# Substitutions in a nanobody against a glycosyltransferase family 92 protein

The target is a glycosyltransferase family 92 protein from Strongyloidea, possibly a single domain of it: MTEKPNIGMLQFRTTWVLRNRKPPEKYEGDRTLSEHLPTLVFHNTSAIAPPGHTAKCVLDTRRVLLMWVHHVSIFFPGYDGAGVPTEKALIRHYRDLADDNWGTTWIHEVEKFGNFTMTNYPERLMRVLYANVKNRLSRVYRTL

The starting binder is this nanobody, numbered sequentially like the target: EVQLVESGGGLVQAGGSLRLSCVASGISSLLGAVAWYRQPPGNERDWVATIQPSMRHYADSVKGRFTVSRDNAKNTLYLQMNSLEPEDTATYYCWDMTRHIWGQGTLVTVSS

Predicted starting complex, target first:
């Protein structure tokens, strides 16, 4: 791995994927997943948020003194953060506008980032994700 | 109530400079990520710059001309704008990305 000796945090930029359907009340296997698995059924995607907006971080815990929700507040001396280029990685944040104050507060700001477009969760990864989710849900609901 | 108040806008000739201020009230400190946006007349808001405790980012159109800074003792964010161009004419807003609060804006007009 190419060394960047002063980096204590990697910060990822975010897109928002709008959800417009309530979570299911019960699990019925493939029918529930085909209708409700967020990565499969929601596609309405915001433009990429500017740097720092509701970002998510990966930290080197030996280099960070104090973390806040979306950024490092204090690094140990000599360390700094770096943004990850969007072509390398991007956060897809699935958000239900109807369920909390976030939707009523934030959608108008998210709309200012640019036009929404229809995008898919990477199809290559979807098969593995679906299988893993199904397997884990069958273990959770086995006693039903 | 938590509010952000921008000031320092005005009329300036091309090539001139202005410093905008964004003061937070209703909180004891302005921590985390704060951004400047601008809205040219008749257009959408555009991102200008972001400051975080250890990082600063600039839109390509302002790199080298604008500098964002923070004075934590005064709970104030600054945008130093140099070498202003008519295309920089806009209402400038500050935005606290942590608390999701916008200021009301300050108008900058750059005349040729």
């Amino acid at each position: 791995m190419t060394e960047k000796p002063n980096i204590g945090m990697l910060q990822f930029r975010t897109t928002w994927v709008l959800r417009n359907r309530k979570p299911p009340e019960k699990y019925e296997g493939d029918r529930t997943l085909s209708e409700h698995l967020p990565t499969l059924v929601f596609h309405n995607t915001s433009a990429i948020a500017p740097p720092g907006h509701t970002a998510k971080c990966v930290l080197d815990t030996r280099r960070v003194l104090l973390m806040w929700v979306h950024h490092v507040s204090i690094f140990f001396p000599g360390y700094d953060g770096a943004g990850v280029p969007t072509e390398k990685a991007l956060i897809r944040h699935y958000r239900d506008l109807a369920d909390d104050n976030w939707g009523t507060t934030w959608i108008h700001e998210v709309e200012k980032f640019g036009n929404f477009t229809m995008t898919n969760y990477p199809e290559r990864l979807m098969r593995v994700l679906y299988a893993n989710v199904k397997n884990r849900l069958s273990r959770v609901y086995r006693t039903l | 109530e938590v509010q952000l108040v921008e000031s320092g806008g005005g009329l300036v000739q091309a090539g001139g400079s202005l410093r905008l201020s964004c003061v937070a009230s209703g909180i004891s400190s302005l921590l985390g990520a704060v951004a400047w946006y601008r809205q040219p007349p008749g257009n959408e808001r555009d991102w200008v710059a972001t400051i975080q405790p250890s990082m600063r980012h600039y839109a390509d159109s302002v790199k080298g001309r604008f500098t964002v800074s923070r004075d934590n003792a005064k709970n104030t964010l600054y945008l130093q704008m140099n070498s202003l161009e008519p295309e920089d004419t806009a209402t400038y807003y500050c935005w606290d990305m942590t608390r999701h609060i916008w200021g009301q804006g300050t108008l900058v007009t750059v005349s040729s």

All structures and effects on binding described here are computed predictions, not measurements.

Design 1. Pro53Glu/Arg99Lys gives a large predicted loss against the starting nanobody, our initial reference. There, Pro53 in CDR2 rests against His71 and Ser73 on a target strand, while Arg99 in CDR3 makes no lasting contact. The variant cannot be placed with confidence, so its contacts are unknown. Trading a compact, rigid ring for a flexible acid at the interface is the likelier cause, though the pair does not separate the two effects.

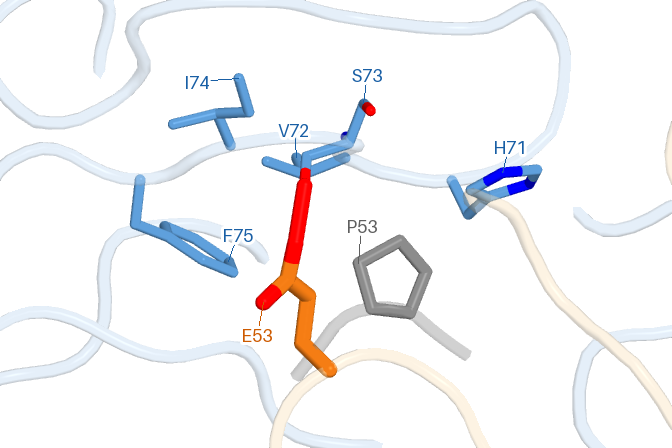
Pro53Glu beside target residues His71 to Phe75, with the old side chain gray, the new one orange and the target's residues blue. Each close-up shows one of several predicted models, with close polar atoms joined by dashes; only those that persist from model to model count as bonds in the text.

Design 2. Trp95Arg/Arg99Lys is predicted to impair binding. In the reference, Trp95 in CDR3 lies against the target's His53 and Glu109. Arginine could in principle pair with that glutamate, but it lacks the broad indole surface, which may matter more. No reliable pose emerges to check this, and Lys99 may also contribute.

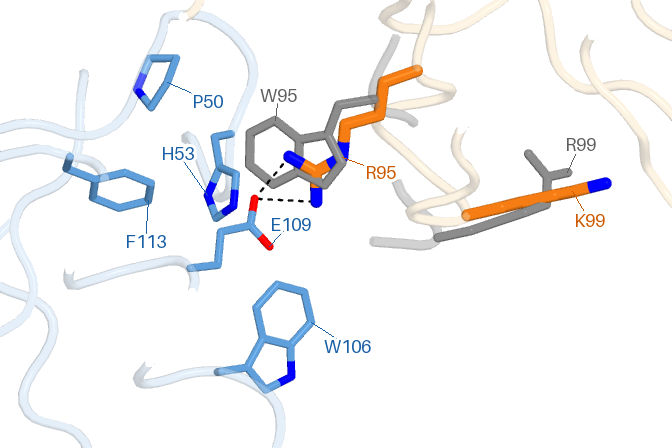
Trp95Arg/Arg99Lys with the target's Pro50, His53, Trp106, Glu109 and Phe113.

Design 3. With Pro53Leu/Thr98Asp, the nanobody is expected to be a weaker binder, and its placement is uncertain. Leucine keeps position 53 nonpolar but gives up proline's restraint on the backbone. In CDR3, Thr98 leans on the target's Trp68, an aromatic surface that may be a poor partner for a short, charged aspartate.

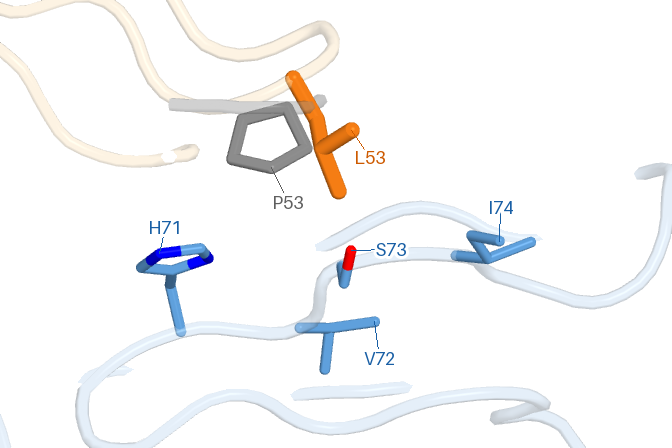
Pro53Leu next to target residues His71 to Ile74.

Design 4. Ser29Phe/His57Asn is predicted to improve binding. Position 29 in CDR1 has no steady contact with either side chain, and Asn57 in CDR2 sits against the target's Pro51 just as histidine did. Elsewhere, binder Leu31 gains contact with target Ser73, while binder Met55 loses contact with target Gln11. A small shift in how the loops settle may be responsible, but the contacts offer no clear explanation. Both substitutions enter the reference.

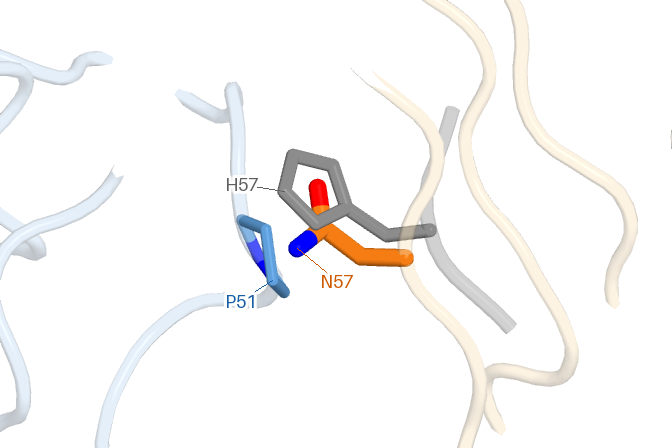
His57Asn alongside the target's Pro51.

Design 5. Gln52Thr/Thr98Tyr is predicted to destabilize the complex greatly. Gln52 in CDR2 forms a hydrogen bond with the target's Gln11, which the shorter threonine may be unable to reach. Tyrosine also brings much more bulk to the spot beside the target's Trp68. Without a dependable pose, both explanations remain inferences.

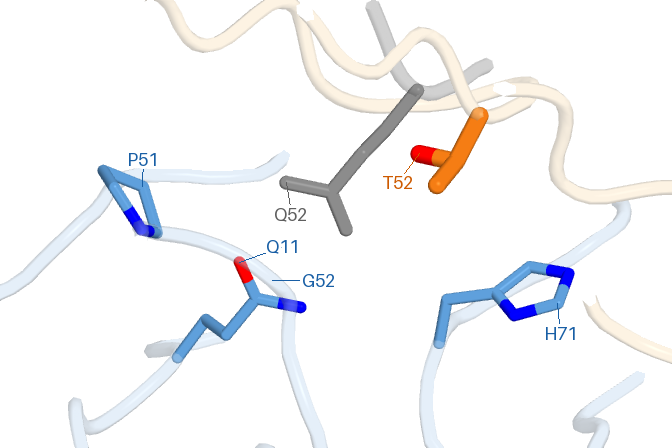
Gln52Thr among the target's Gln11, Pro51, Gly52 and His71.

Design 6. Ala33His/Gln52Val makes the nanobody far less likely to bind, by the model, which finds no convincing arrangement for it. Valine has no side-chain group that could replace the hydrogen bond to target Gln11. Ala33 in CDR1 only grazes the target's His71, but an imidazole ring there could crowd the interface.

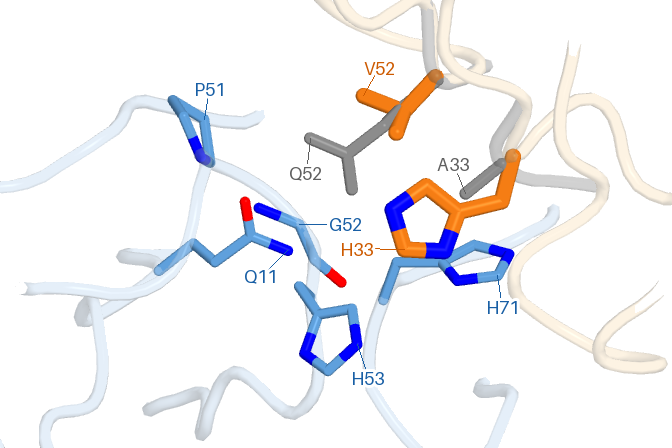
Ala33His/Gln52Val laid onto the reference pose, with the target's Gln11, Pro51, Gly52, His53 and His71.

Design 7. For Gln52Asn/Pro53Ser, the result is a large predicted loss, with no trustworthy pose. Asparagine retains the amide but is one carbon shorter, so the chemistry may be suitable and the reach to target Gln11 insufficient. Serine simultaneously removes the ring that fitted against the target's His71 and Ser73.

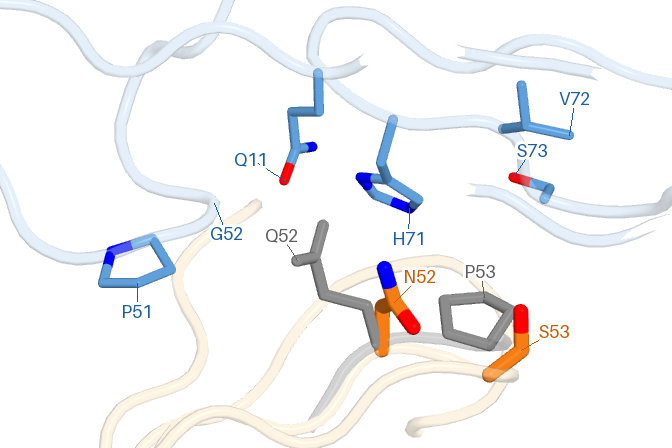
Gln52Asn/Pro53Ser laid onto the reference pose, near the target's Gln11, Pro51, Gly52 and His71 to Ser73.

Design 8. Leu31Tyr/Thr98Gln is expected to yield a stronger binder. Leu31 in CDR1 touched the target's Ser73 and Ile74 and made a hydrogen bond from its backbone to His71. Tyr31 keeps that bond and the Ile74 contact, and its backbone now bonds to Ser73 too. Gln98 still meets the target's Trp68 and extends to His71, plausibly helped by its long, flexible, uncharged side chain. Framework Tyr37 also comes into contact with target His53. Either substitution could account for the benefit, and both are carried forward.

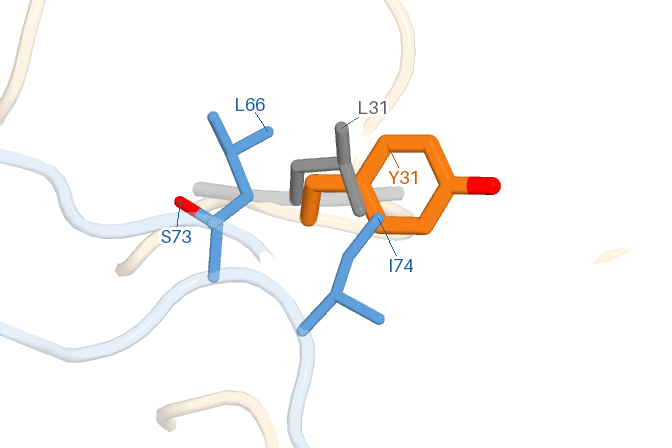
Leu31Tyr with the target's Leu66, Ser73 and Ile74.

Design 9. Gln52Thr/Gln98Ile is predicted to impair binding severely, leaving the pose unresolved. Branched isoleucine replaces the glutamine that spanned the target's Trp68 and His71, and threonine again displaces the hydrogen-bond partner of target Gln11. Every replacement of binder Gln52 so far has accompanied a large predicted loss, which points to that residue even though it was never changed alone.

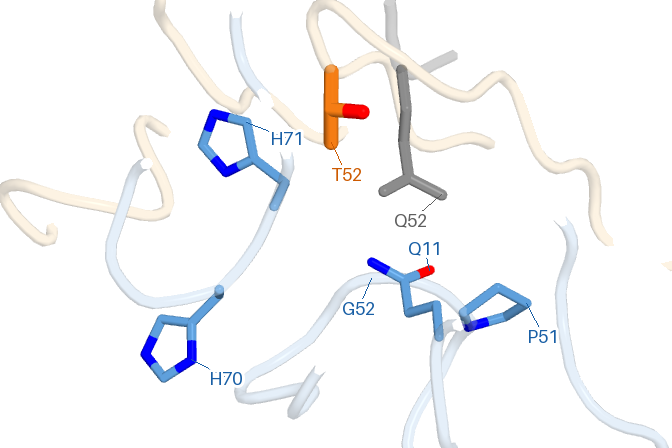
Gln52Thr with the target's Gln11, Pro51, Gly52, His70 and His71.

Design 10. Ala33Gly/Asn57Glu is predicted to destabilize the complex. In the current reference, Ala33 sits against the target's His71, which glycine, lacking the methyl group, hardly reaches. Glu57 maintains the contact with target Pro51. Binder Ser54 gains a hydrogen bond to target Asp80 but loses contact with Phe75, and binder Tyr37 and Met97 both part from target His53. The scattered losses suggest a looser fit, perhaps from glycine's flexibility or the added charge.

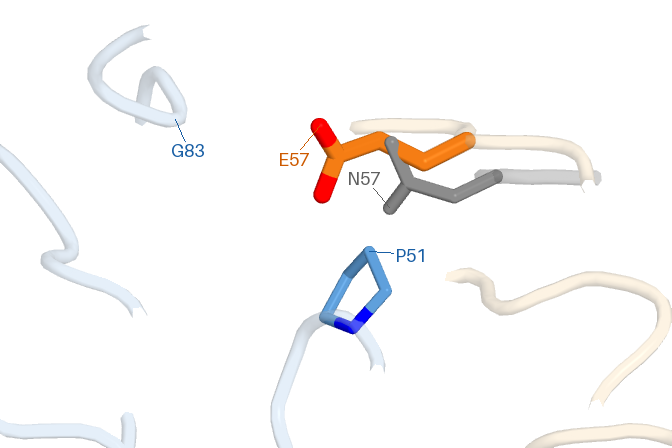
Asn57Glu near the target's Pro51 and Gly83.

Design 11. Ser54Tyr/Arg56Ile, both in CDR2, brings a predicted gain. Ser54 touched the target's Phe75 and Asp80 and hydrogen-bonded to the backbone of Gly81. Tyr54 instead lies against Ile74 and Phe75 and bonds to the Phe75 backbone. An aromatic ring suits these nonpolar neighbors, while the hydroxyl keeps a polar interaction available. Position 56 makes no stable contact before or after, so tyrosine is the more plausible contributor, although removing arginine's charge could matter. This design becomes the reference.

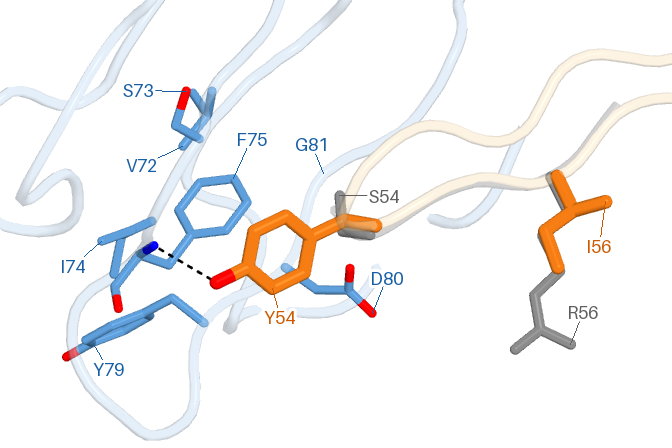
Ser54Tyr/Arg56Ile with target residues Val72 to Phe75 and Tyr79 to Gly81.

Design 12. Ala35Leu/Met97Ile is expected to be a weaker binder. Ala35 in CDR1 only brushed the target's His53, whereas leucine presses against both His53 and Pro50, and binder Thr50 gains packing against target Pro51. In CDR3, however, Met97 covered the target's Gly52 and His53, and isoleucine retains only His53. Binder Tyr37 also loses a hydrogen bond to that histidine. Added bulk and branching may disturb an already close fit around this target loop, outweighing the new contacts.

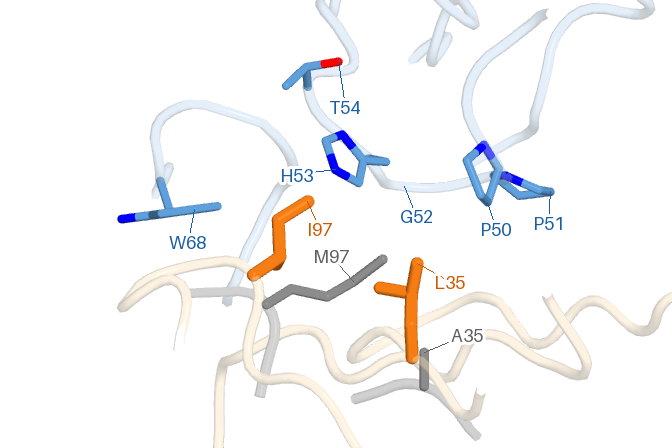
Ala35Leu/Met97Ile beside target residues Pro50 to Thr54 and Trp68.

Design 13. Phe29Ile/Val34Leu leaves predicted binding essentially unchanged. Neither CDR1 position holds a contact with the target before or after, and both stay hydrophobic. The backbone hydrogen bond from binder Tyr31 to target Ser73 disappears at no evident cost, suggesting that it is not decisive alone. The reference stays as it is.

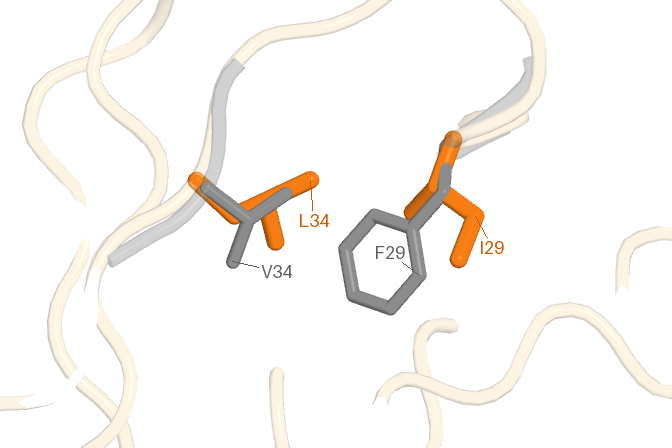
Phe29Ile/Val34Leu, with no target residue near enough to be drawn.

Design 14. With Leu30Arg/Arg99His, the nanobody is about as likely to bind as the reference, by the model. Position 30 in CDR1 and position 99 in CDR3 make no persistent contact with either the old or new side chains, which probably explains their tolerance of altered charge. Neither substitution is kept.

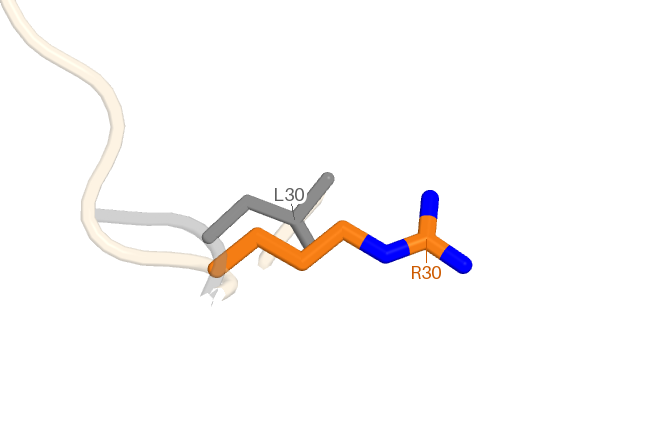
Leu30Arg, with no target residue close enough to show.

Design 15. Tyr31Asn/Pro53Ser produces a large predicted loss. Asn31 still touches the target's Ile74 but lacks the backbone bond to Ser73, and Ser53 gives up proline's contacts with the target's His71 and Ser73. Neighboring Tyr54 loses its Ile74 contact and its bond to the Phe75 backbone, while binder His100 loses a hydrogen bond to target Glu109. Binder Ala33 gains contact with target His71, evidently too little to compensate. Proline may hold CDR2 in shape against the strand, an inference consistent with the predicted losses for glutamate, leucine and serine at position 53.

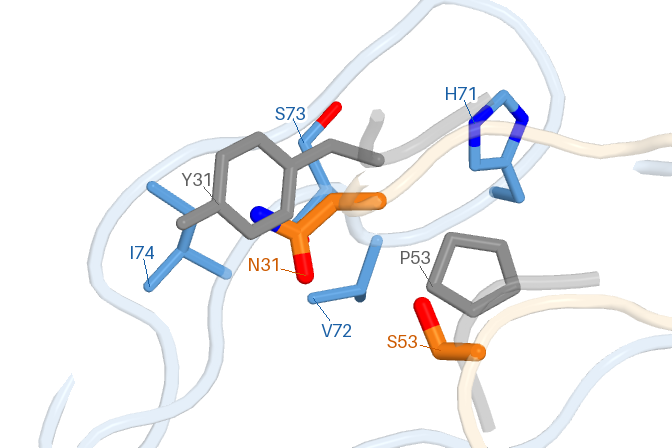
Tyr31Asn/Pro53Ser beside target residues His71 to Ile74.

The best overall is design 11, which carries Ser29Phe/Leu31Tyr/Ser54Tyr/Arg56Ile/His57Asn/Thr98Gln. It is predicted to bind far better than the starting nanobody, with moderate confidence in the modelled interface.

Its sequence is: EVQLVESGGGLVQAGGSLRLSCVASGISFLYGAVAWYRQPPGNERDWVATIQPYMINYADSVKGRFTVSRDNAKNTLYLQMNSLEPEDTATYYCWDMQRHIWGQGTLVTVSS

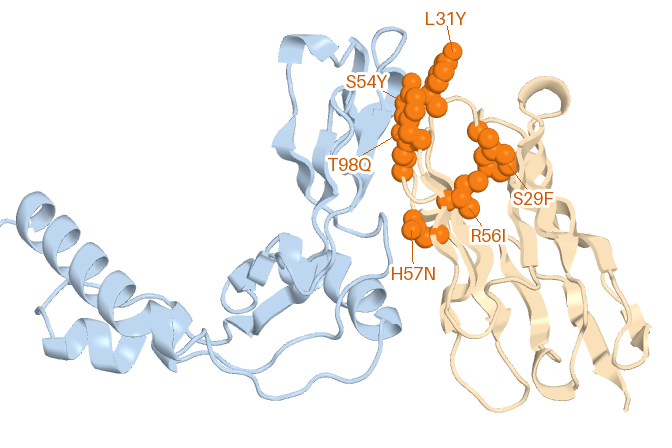
The whole final complex, with the target pale blue, the binder pale orange and the side chains that differ from the start as orange spheres.

The predictions favor a binder that fits closely along the target's strand from His71 to Phe75. That means a rigid proline at binder position 53, tyrosines at 31 and 54 against the strand's nonpolar side chains, and a glutamine at 52 long enough to hydrogen-bond with target Gln11. At 98, a flexible, neutral glutamine appears to suit the target's Trp68.

Around the target loop from Pro50 to His53, the favored binder keeps aromatic Tyr37, Trp47 and Trp95, unbranched Met97, small alanines at 33 and 35, and Thr50 bonded to the Pro51 backbone. Binder His100 and Trp102 extend the interface to the target's helical Trp106, Glu109 and Lys112. Positions 29, 30, 34 and 99 seem tolerant of the changes tried. Because substitutions always came in pairs, individual assignments are tentative, but the predictions argue against shortening Gln52, replacing Pro53, crowding the target's His53, or putting charged side chains at contact positions 53, 57, 95 and 98.